The target was an HNH endonuclease from Pseudomonadota.

Target sequence: MLRASHAKPWAECANDAERLDAFNGFLLVANLDALFDRFLISFDDTGHLMTSPRLSAGDLQGLGIQPGMRLRWLAREHLHYLQWHRERFLLAS

Starting nanobody, numbered sequentially rather than by an antibody scheme: QVQLQESGGGLVQAGGSLRLTCALSERDDSIRYLGWFRQPPGKEREFVASLRVSDGITHYTDSVKGRFTISRDNAENTLYLQMNSLKTEDTAVYYCAALIFDRDLGYRYWKYWGQGTQVTVSS

Structure prediction before any mutation:
């Protein structure tokens, strides 16, 4: 069950909060949700995971990140929020 | 296996300029971003600038905007950091890095790192 708290900052940027919460939240597991909110992970335009150099290999293994992990659903309206998040992820790297 | 080699560091007075160069040993189609990081004395490594390979879009940390310029020579497989109006707080070891998409892991990360070049800005 995904946490609702990370979807709240996304809703500040959009008028479709319920739809955005569905795209933001329901493809993330709870431990990835916390990393996403801290800008330690993000996703590219194709939904593939990007990881911060601040995370060690042990951190990634402990979180159960698997080969081929990506957002299962990537619609055009989601790309704007990912771009905003990705820019902050890069700056916080 | 791509190797990154920085050069161009040194001692410079505040207000001066330096140009850092990062030579990449070979082309790698998996590279998605090229970037510069720095580690000031006694501090953690921090992001400076990045260049997205697909379209050339750049990002800069706020403390260097307007003073530093990241650029790339694709023909020479070389990344640059032009550093103008240097300040003493710019003193750090500078690292170039490449963010790749790893098809086996299925995600993107900063895989390739240079060994670093020292930049010292004296007052």
């Amino acid at each position: 069950m995904l946490r609702a708290s990370h979807a709240k900052p996304w809703a500040e940027c959009a008028n479709d909060a319920e739809r955005l919460d569905a795209f933001n939240g329901f493809l993330l597991v709870a431990n990835l949700d916390a990393l996403f909110d801290r800008f330690l992970i993000s996703f590219d335009d194709t939904g593939h995971l990007m990881t911060s150099p601040r995370l060690s290999a042990g951190d990634l293994q402990g979180l159960g990140i698997q080969p081929g992990m990506r957002l299962r659903w990537l619609a055009r309206e989601h790309l704007h929020y990912l771009q905003w998040h990705r820019e902050r992820f890069l700056l916080a790297s | 296996q791509v190797q990154l080699q920085e050069s161009g560091g040194g001692l410079v007075q505040a207000g001066g300029s330096l140009r850092l160069t990062c030579a990449l040993s070979e082309r790698d189609d998996s590279i998605r971003y090229l970037g510069w990081f720095r580690q000031p004395p006694g501090k953690e490594r921090e992001f400076v600038a990045s260049l997205r390979v697909s379209d050339g879009i750049t990002h800069y940390t706020d403390s260097v905007k307007g003073r530093f310029t990241i650029s790339r020579d694709n023909a020479e497989n070389t990344l640059y950091l032009q550093m103008n109006s240097l300040k003493t707080e710019d003193t750090a070891v500078y690292y170039c890095a490449a963010l790749i998409f790893d098809r086996d892991l299925g995600y993107r990360y900063w895989k390739y790192w240079g060994q670093g070049t020292q930049v010292t800005v004296s007052s």

Every structure and binding outcome described here was computed, not measured.

## Candidate 1: L99F

Leu99, in the binder's CDR3, only grazed target Met50. The sequence containing L99F was predicted to bind far more loosely than the starting design, which remained the parent. No reliable complex emerged; perhaps the rigid ring could not fit where leucine had.

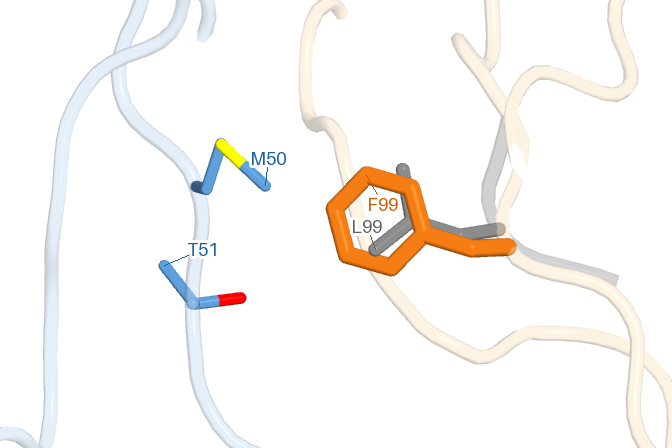
L99F beside target Met50 and Thr51, with the old side chain gray, the new one orange and target residues blue. In every panel, a dashed line is a polar contact in that particular model; the description keeps to bonds found in a majority of the models.

## Candidate 2: R103E

Arg103 of CDR3 had no lasting contact with the target. Computationally, the binder carrying R103E bound favorably compared with the parent and replaced it. Glutamate made no steady contact either, so the contacts did not explain why reversing the charge helped.

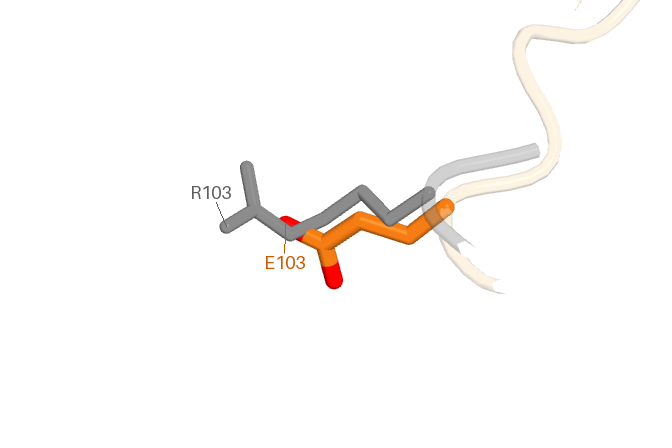
R103E, with no target residue near enough to draw.

## Candidate 3: R52G and F101Y

Arg52 of CDR2 lay near the like-charged target Arg86, and Phe101 of CDR3 rested on target His48. As a variant of the parent, this candidate was a weaker predicted binder and was dropped. Tyr101 kept the histidine contact, while Gly52 had no steady partner. Any relief of repulsion may have been outweighed by glycine's flexibility or the added hydroxyl.

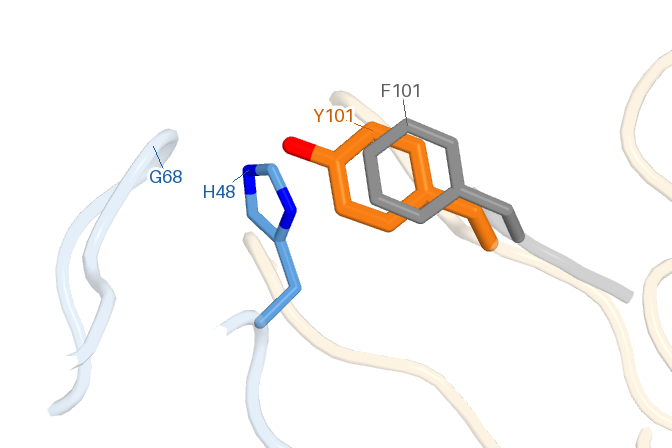
F101Y with target His48 and Gly68.

## Candidate 4: R32Y and F101W

Arg32 of CDR1 lacked a steady partner, while binder Phe101 lay against target His48. For R32Y with F101W, the prediction was far better binding, and both were carried forward. Tyr32 settled against target Asp44 and Met50, Trp101 retained His48, and binder Arg108 ceased packing against Asp44. The new tyrosine contacts and the broader indole were both plausible contributors.

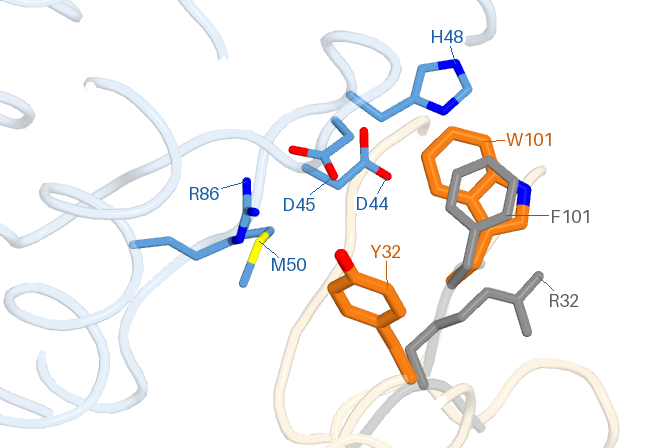
R32Y and F101W with target Asp44, Asp45, His48, Met50 and Arg86.

## Candidate 5: Y32T and E103L

Binder Tyr32 covered target Asp44 and Met50, and binder Glu103 now brushed target Pro67. The double mutant's modelled affinity was far lower than the parent's, and it was discarded. It could not be placed with confidence. Loss of the ring, the negative charge or both may have been responsible.

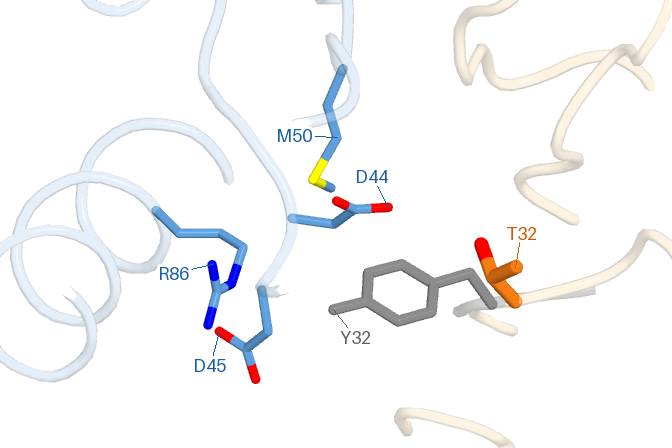
Y32T with target Asp44, Asp45, Met50 and Arg86.

## Candidate 6: D104E and R108Y

In CDR3, Asp104 grazed target Pro67. Arg108 formed a salt bridge with target Asp44, lay against Met50 and made backbone hydrogen bonds with Leu49 and Thr51. The sequence containing D104E and R108Y was predicted to bind more tightly and became the parent.

Tyr108 preserved the backbone pairing and Met50 contact, exchanging the salt bridge for a hydrogen bond and packing with Asp44. Glu104 still only grazed Pro67. A ring with a polar tip probably suited these target strands, although neither mutation was tested alone.

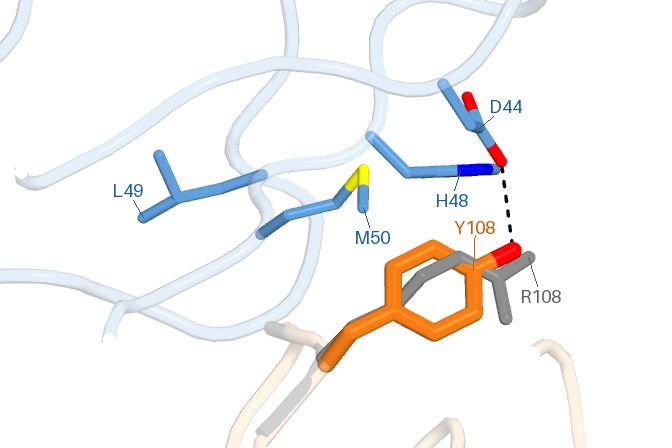
R108Y with target Asp44, His48, Leu49 and Met50.

## Candidate 7: Y32F and Y107T

Binder Tyr32 met target Asp44 and Met50, while Tyr107 of CDR3 nestled among target Leu49, Thr51, Leu60 and Ile65. Computationally, the binder carrying Y32F and Y107T bound very unfavorably compared with the parent and was rejected. Phe32 kept both partners. Thr107 hydrogen-bonded to the Leu49 backbone but no longer reached Leu60 or Ile65. Uncovering that hydrophobic patch was the likelier cost, though the Tyr32 hydroxyl may also have mattered.

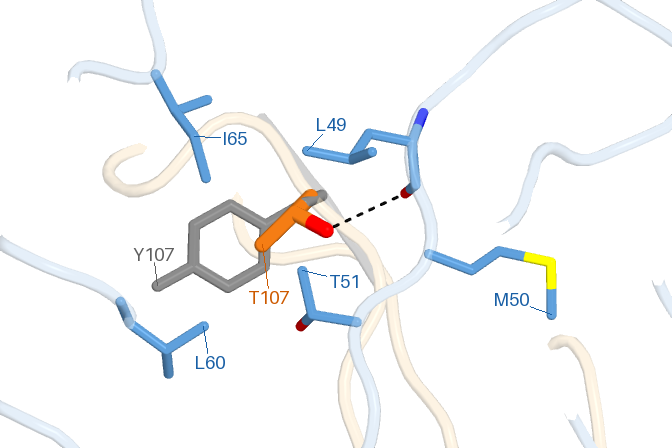
Y107T with target Leu49, Met50, Thr51, Leu60 and Ile65.

## Candidate 8: W101A and Y109Q

In CDR3, Trp101 leaned on target His48 and Tyr109 skimmed target Thr51. This variant of the parent was a weaker predicted binder and was not kept. Ala101 lost His48, and Gln109 only brushed Thr51 and Leu60. Binder Tyr33 left target Met50, although binder Leu105 gained a backbone hydrogen bond with target Gly68. The lost aromatic packing probably outweighed that bond.

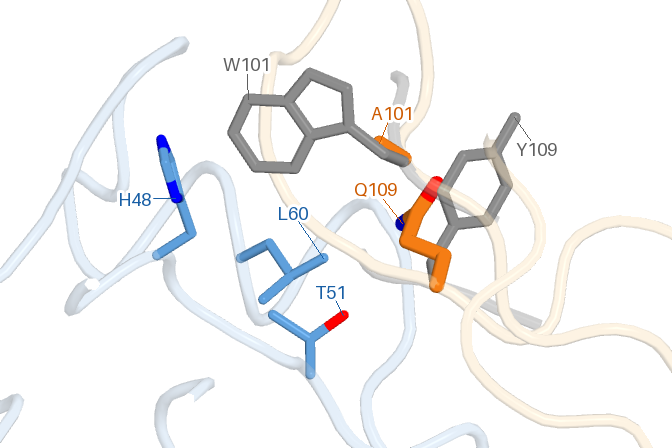
W101A and Y109Q with target His48, Thr51 and Leu60.

## Candidate 9: L105V and G106W

In CDR3, Leu105 lightly touched target Ile65, Gln66 and Pro67, and Gly106 grazed Pro67 and Met69. For L105V with G106W, the computed verdict was no real difference, so the parent stayed. Trp106 spread along the target loop from Ile65 to Met69 and hydrogen-bonded to the Met69 backbone. Val105 brushed only Ile65, and binder Tyr33 lost target Met50, so gains and losses may have cancelled.

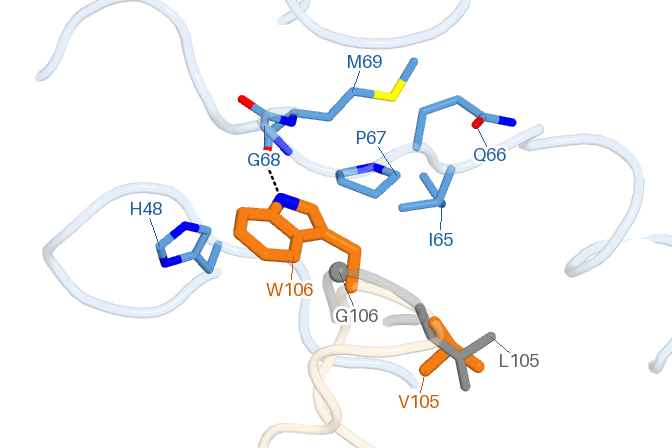
L105V and G106W with target His48 and the loop from Ile65 to Met69.

## Candidate 10: Y33W and Y107R

Tyr33 of CDR1 bridged target Met50 and Leu90, while binder Tyr107 covered target Leu49, Thr51, Leu60 and Ile65. This variant's predicted affinity fell far below the parent's, and it was abandoned. No dependable binding geometry was found. Tryptophan may have been too bulky, or arginine's charge ill suited to a largely nonpolar patch.

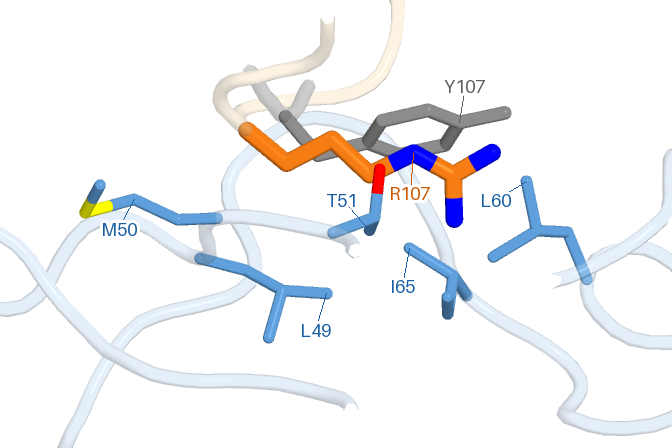
Y107R laid onto the parent's pose, with target Leu49, Met50, Thr51, Leu60 and Ile65.

## Candidate 11: E104D and Y108P

Binder Glu104 skimmed target Pro67, while Tyr108 engaged target Asp44 and Met50 and paired with the Leu49 and Thr51 backbone. The sequence containing E104D and Y108P was predicted to bind far more loosely and was set aside. Its placement was uncertain. Earlier parents had tolerated Asp104, so suspicion fell on proline, which lacks the amide hydrogen needed for strand pairing.

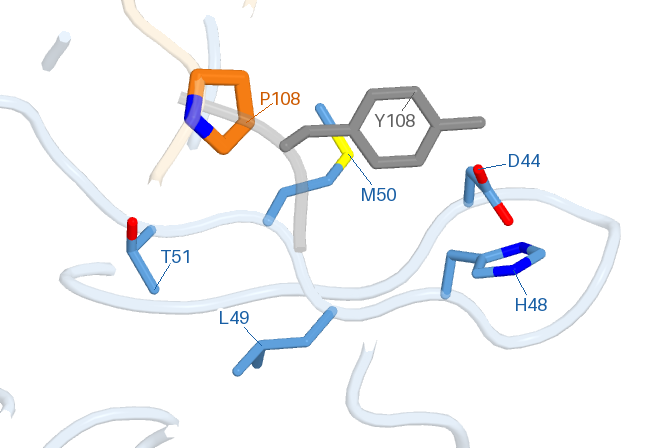
Y108P with target Asp44 and His48 through Thr51.

## Candidate 12: R52E and L105F

Binder Arg52 sat near target Arg86, and Leu105 brushed target Ile65 through Pro67. Computationally, the binder carrying R52E and L105F bound comparably to the parent, which was retained. Glu52 removed the like-charge pairing without forming a salt bridge, and Phe105 remained peripheral. Binder Ser50 and Leu99 gained packing against target Leu90 and Met50, respectively, without evident benefit. The repulsion was perhaps only a minor burden.

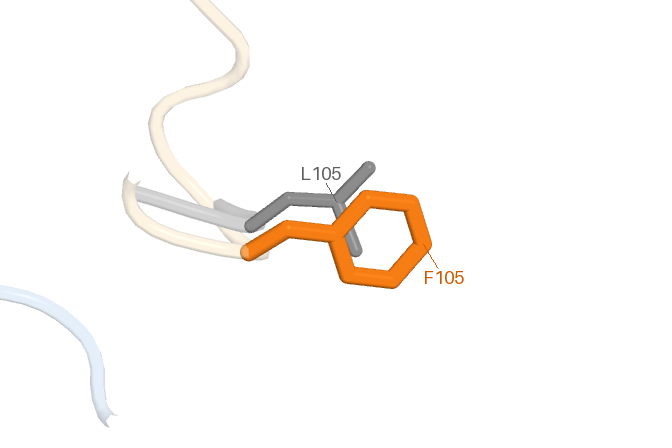
L105F, with no target residue close enough to show.

## Candidate 13: Y107E and Y108N

Binder Tyr107 occupied the target patch around Leu60, while Tyr108 engaged Asp44 and the Leu49 to Thr51 strand. The variant replacing both rings was a weaker predicted binder than the parent and went no further. Glu107 hydrogen-bonded to Thr51 but gave up its packing; Asn108 kept the backbone pairing, Asp44 hydrogen bond and Met50 contact. Binder Tyr32 gained a hydrogen bond to target Arg86, and binder Leu99 replaced Tyr33 against Met50. New polar bonds apparently could not repay the lost aromatic surface.

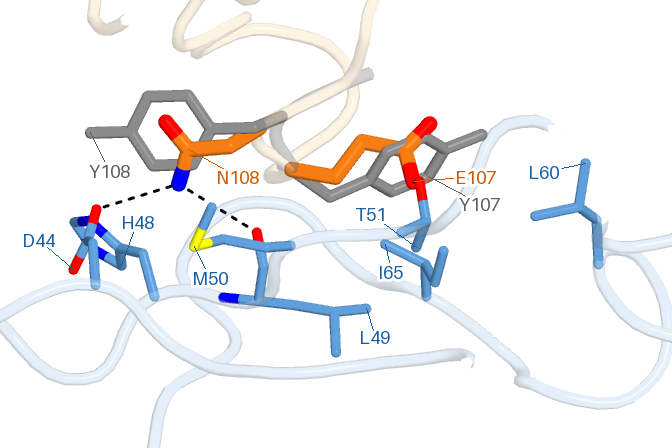
Y107E and Y108N with target Asp44, His48 through Thr51, Leu60 and Ile65.

## Candidate 14: W110A

Trp110 of CDR3 rested against target Pro53. For W110A, the prediction was far worse binding, and the parent stood. No trustworthy complex was obtained. Aromatic faces pair well with proline rings, so the indole probably anchored this contact, and it may also have supported CDR3.

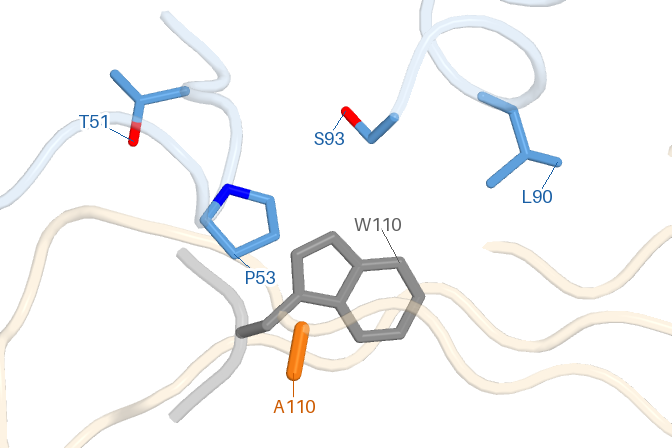
W110A with target Thr51, Pro53, Leu90 and Ser93.

## Candidate 15: Y33K and G106V

Binder Tyr33 spanned target Met50 and Leu90, and binder Gly106 skimmed target Pro67 and Met69. The variant's modelled affinity was far lower than the parent's, and neither mutation was kept. Lys33 scarcely reached Leu90, while Val106 met target Gly68. Binder Tyr32 and Tyr107 lost target Asp44 and Ile65, respectively, and binder Arg52 no longer neighboured target Arg86. Either mutation might have unsettled the wider interface.

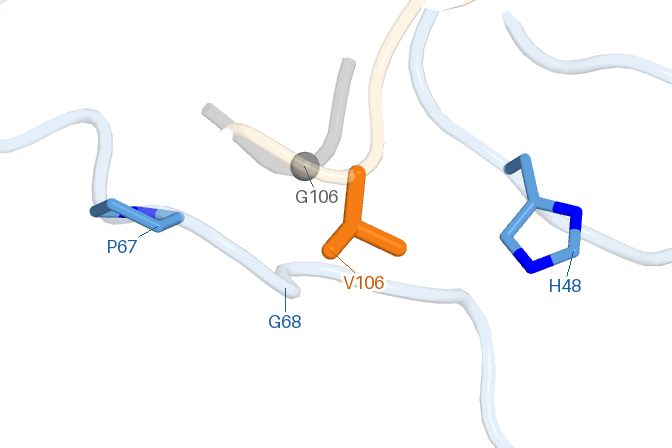
G106V with target His48, Pro67 and Gly68.

## Candidate 16: Y33M and Y108W

Binder Tyr33 and Tyr108 shared target Met50, with their rings also touching Leu90 and Asp44, respectively. The sequence containing Y33M and Y108W was predicted to bind more loosely and was not adopted. Met33 held only Leu90. Trp108 kept the hydrogen bonds and Met50 contact but shifted its packing from Asp44 to target His48, and binder Leu105 gained a backbone bond with target Gly68. Poorer coverage of Met50 and Asp44 may explain the decline.

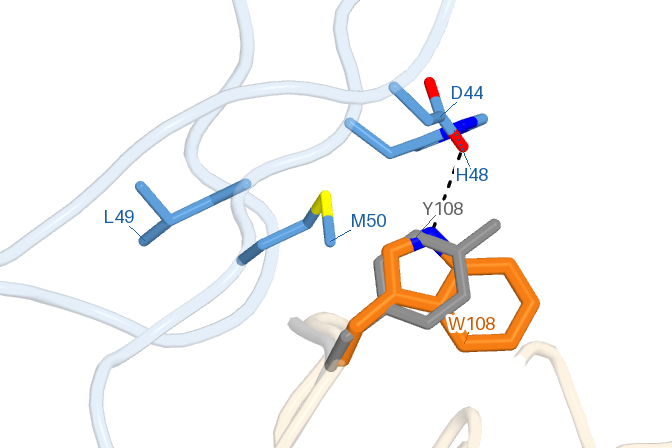
Y108W with target Asp44, His48, Leu49 and Met50.

## What the predictions favored

Candidate 6 was the best design, carrying R32Y, F101W, R103E, D104E and R108Y, and was predicted to bind far better than the starting nanobody.

Final sequence: QVQLQESGGGLVQAGGSLRLTCALSERDDSIYYLGWFRQPPGKEREFVASLRVSDGITHYTDSVKGRFTISRDNAENTLYLQMNSLKTEDTAVYYCAALIWDEELGYYYWKYWGQGTQVTVSS

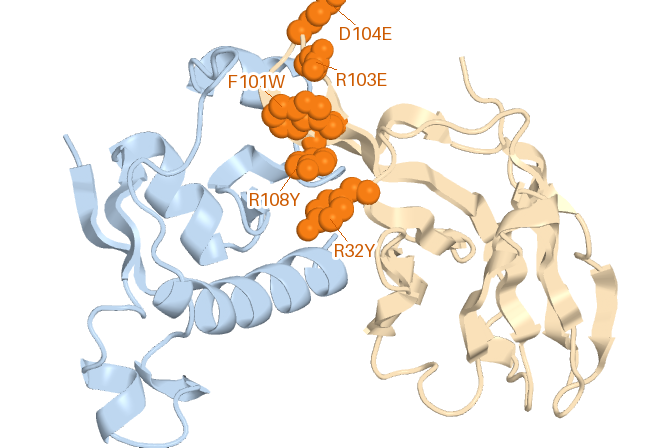
The final complex, with the target pale blue, the binder pale orange and side chains that differ from the start as orange spheres.

The predictions favored aromatic side chains around the target's His48 to Thr51 strand. Binder Tyr108 paired with its backbone and hydrogen-bonded to Asp44, Tyr32 and Tyr33 covered Met50, Trp101 met His48, and Tyr107 reached Leu60 and Ile65. Binder Trp110 lay against target Pro53 alongside framework Phe37 and Trp113. Binder Phe47 and His59 on target Leu90, and the salt bridge from binder Glu44 to target Arg54, completed the interface but were never varied. Glutamate was preferred over arginine at binder position 103, for reasons unclear.

Candidates fared worse when they replaced the binder's rings at 32, 33, 101, 107 or 110 with small, flexible or charged residues, or put proline at 108, although only position 110 was tested alone. Phenylalanine at 99 was also strongly disfavored, and candidates with larger rings at 33 or 108 lost ground. Those adding bulky rings at 105 or 106 gained nothing. The predictions thus favored keeping well-fitted aromatic packing and backbone pairing over simply adding contacts.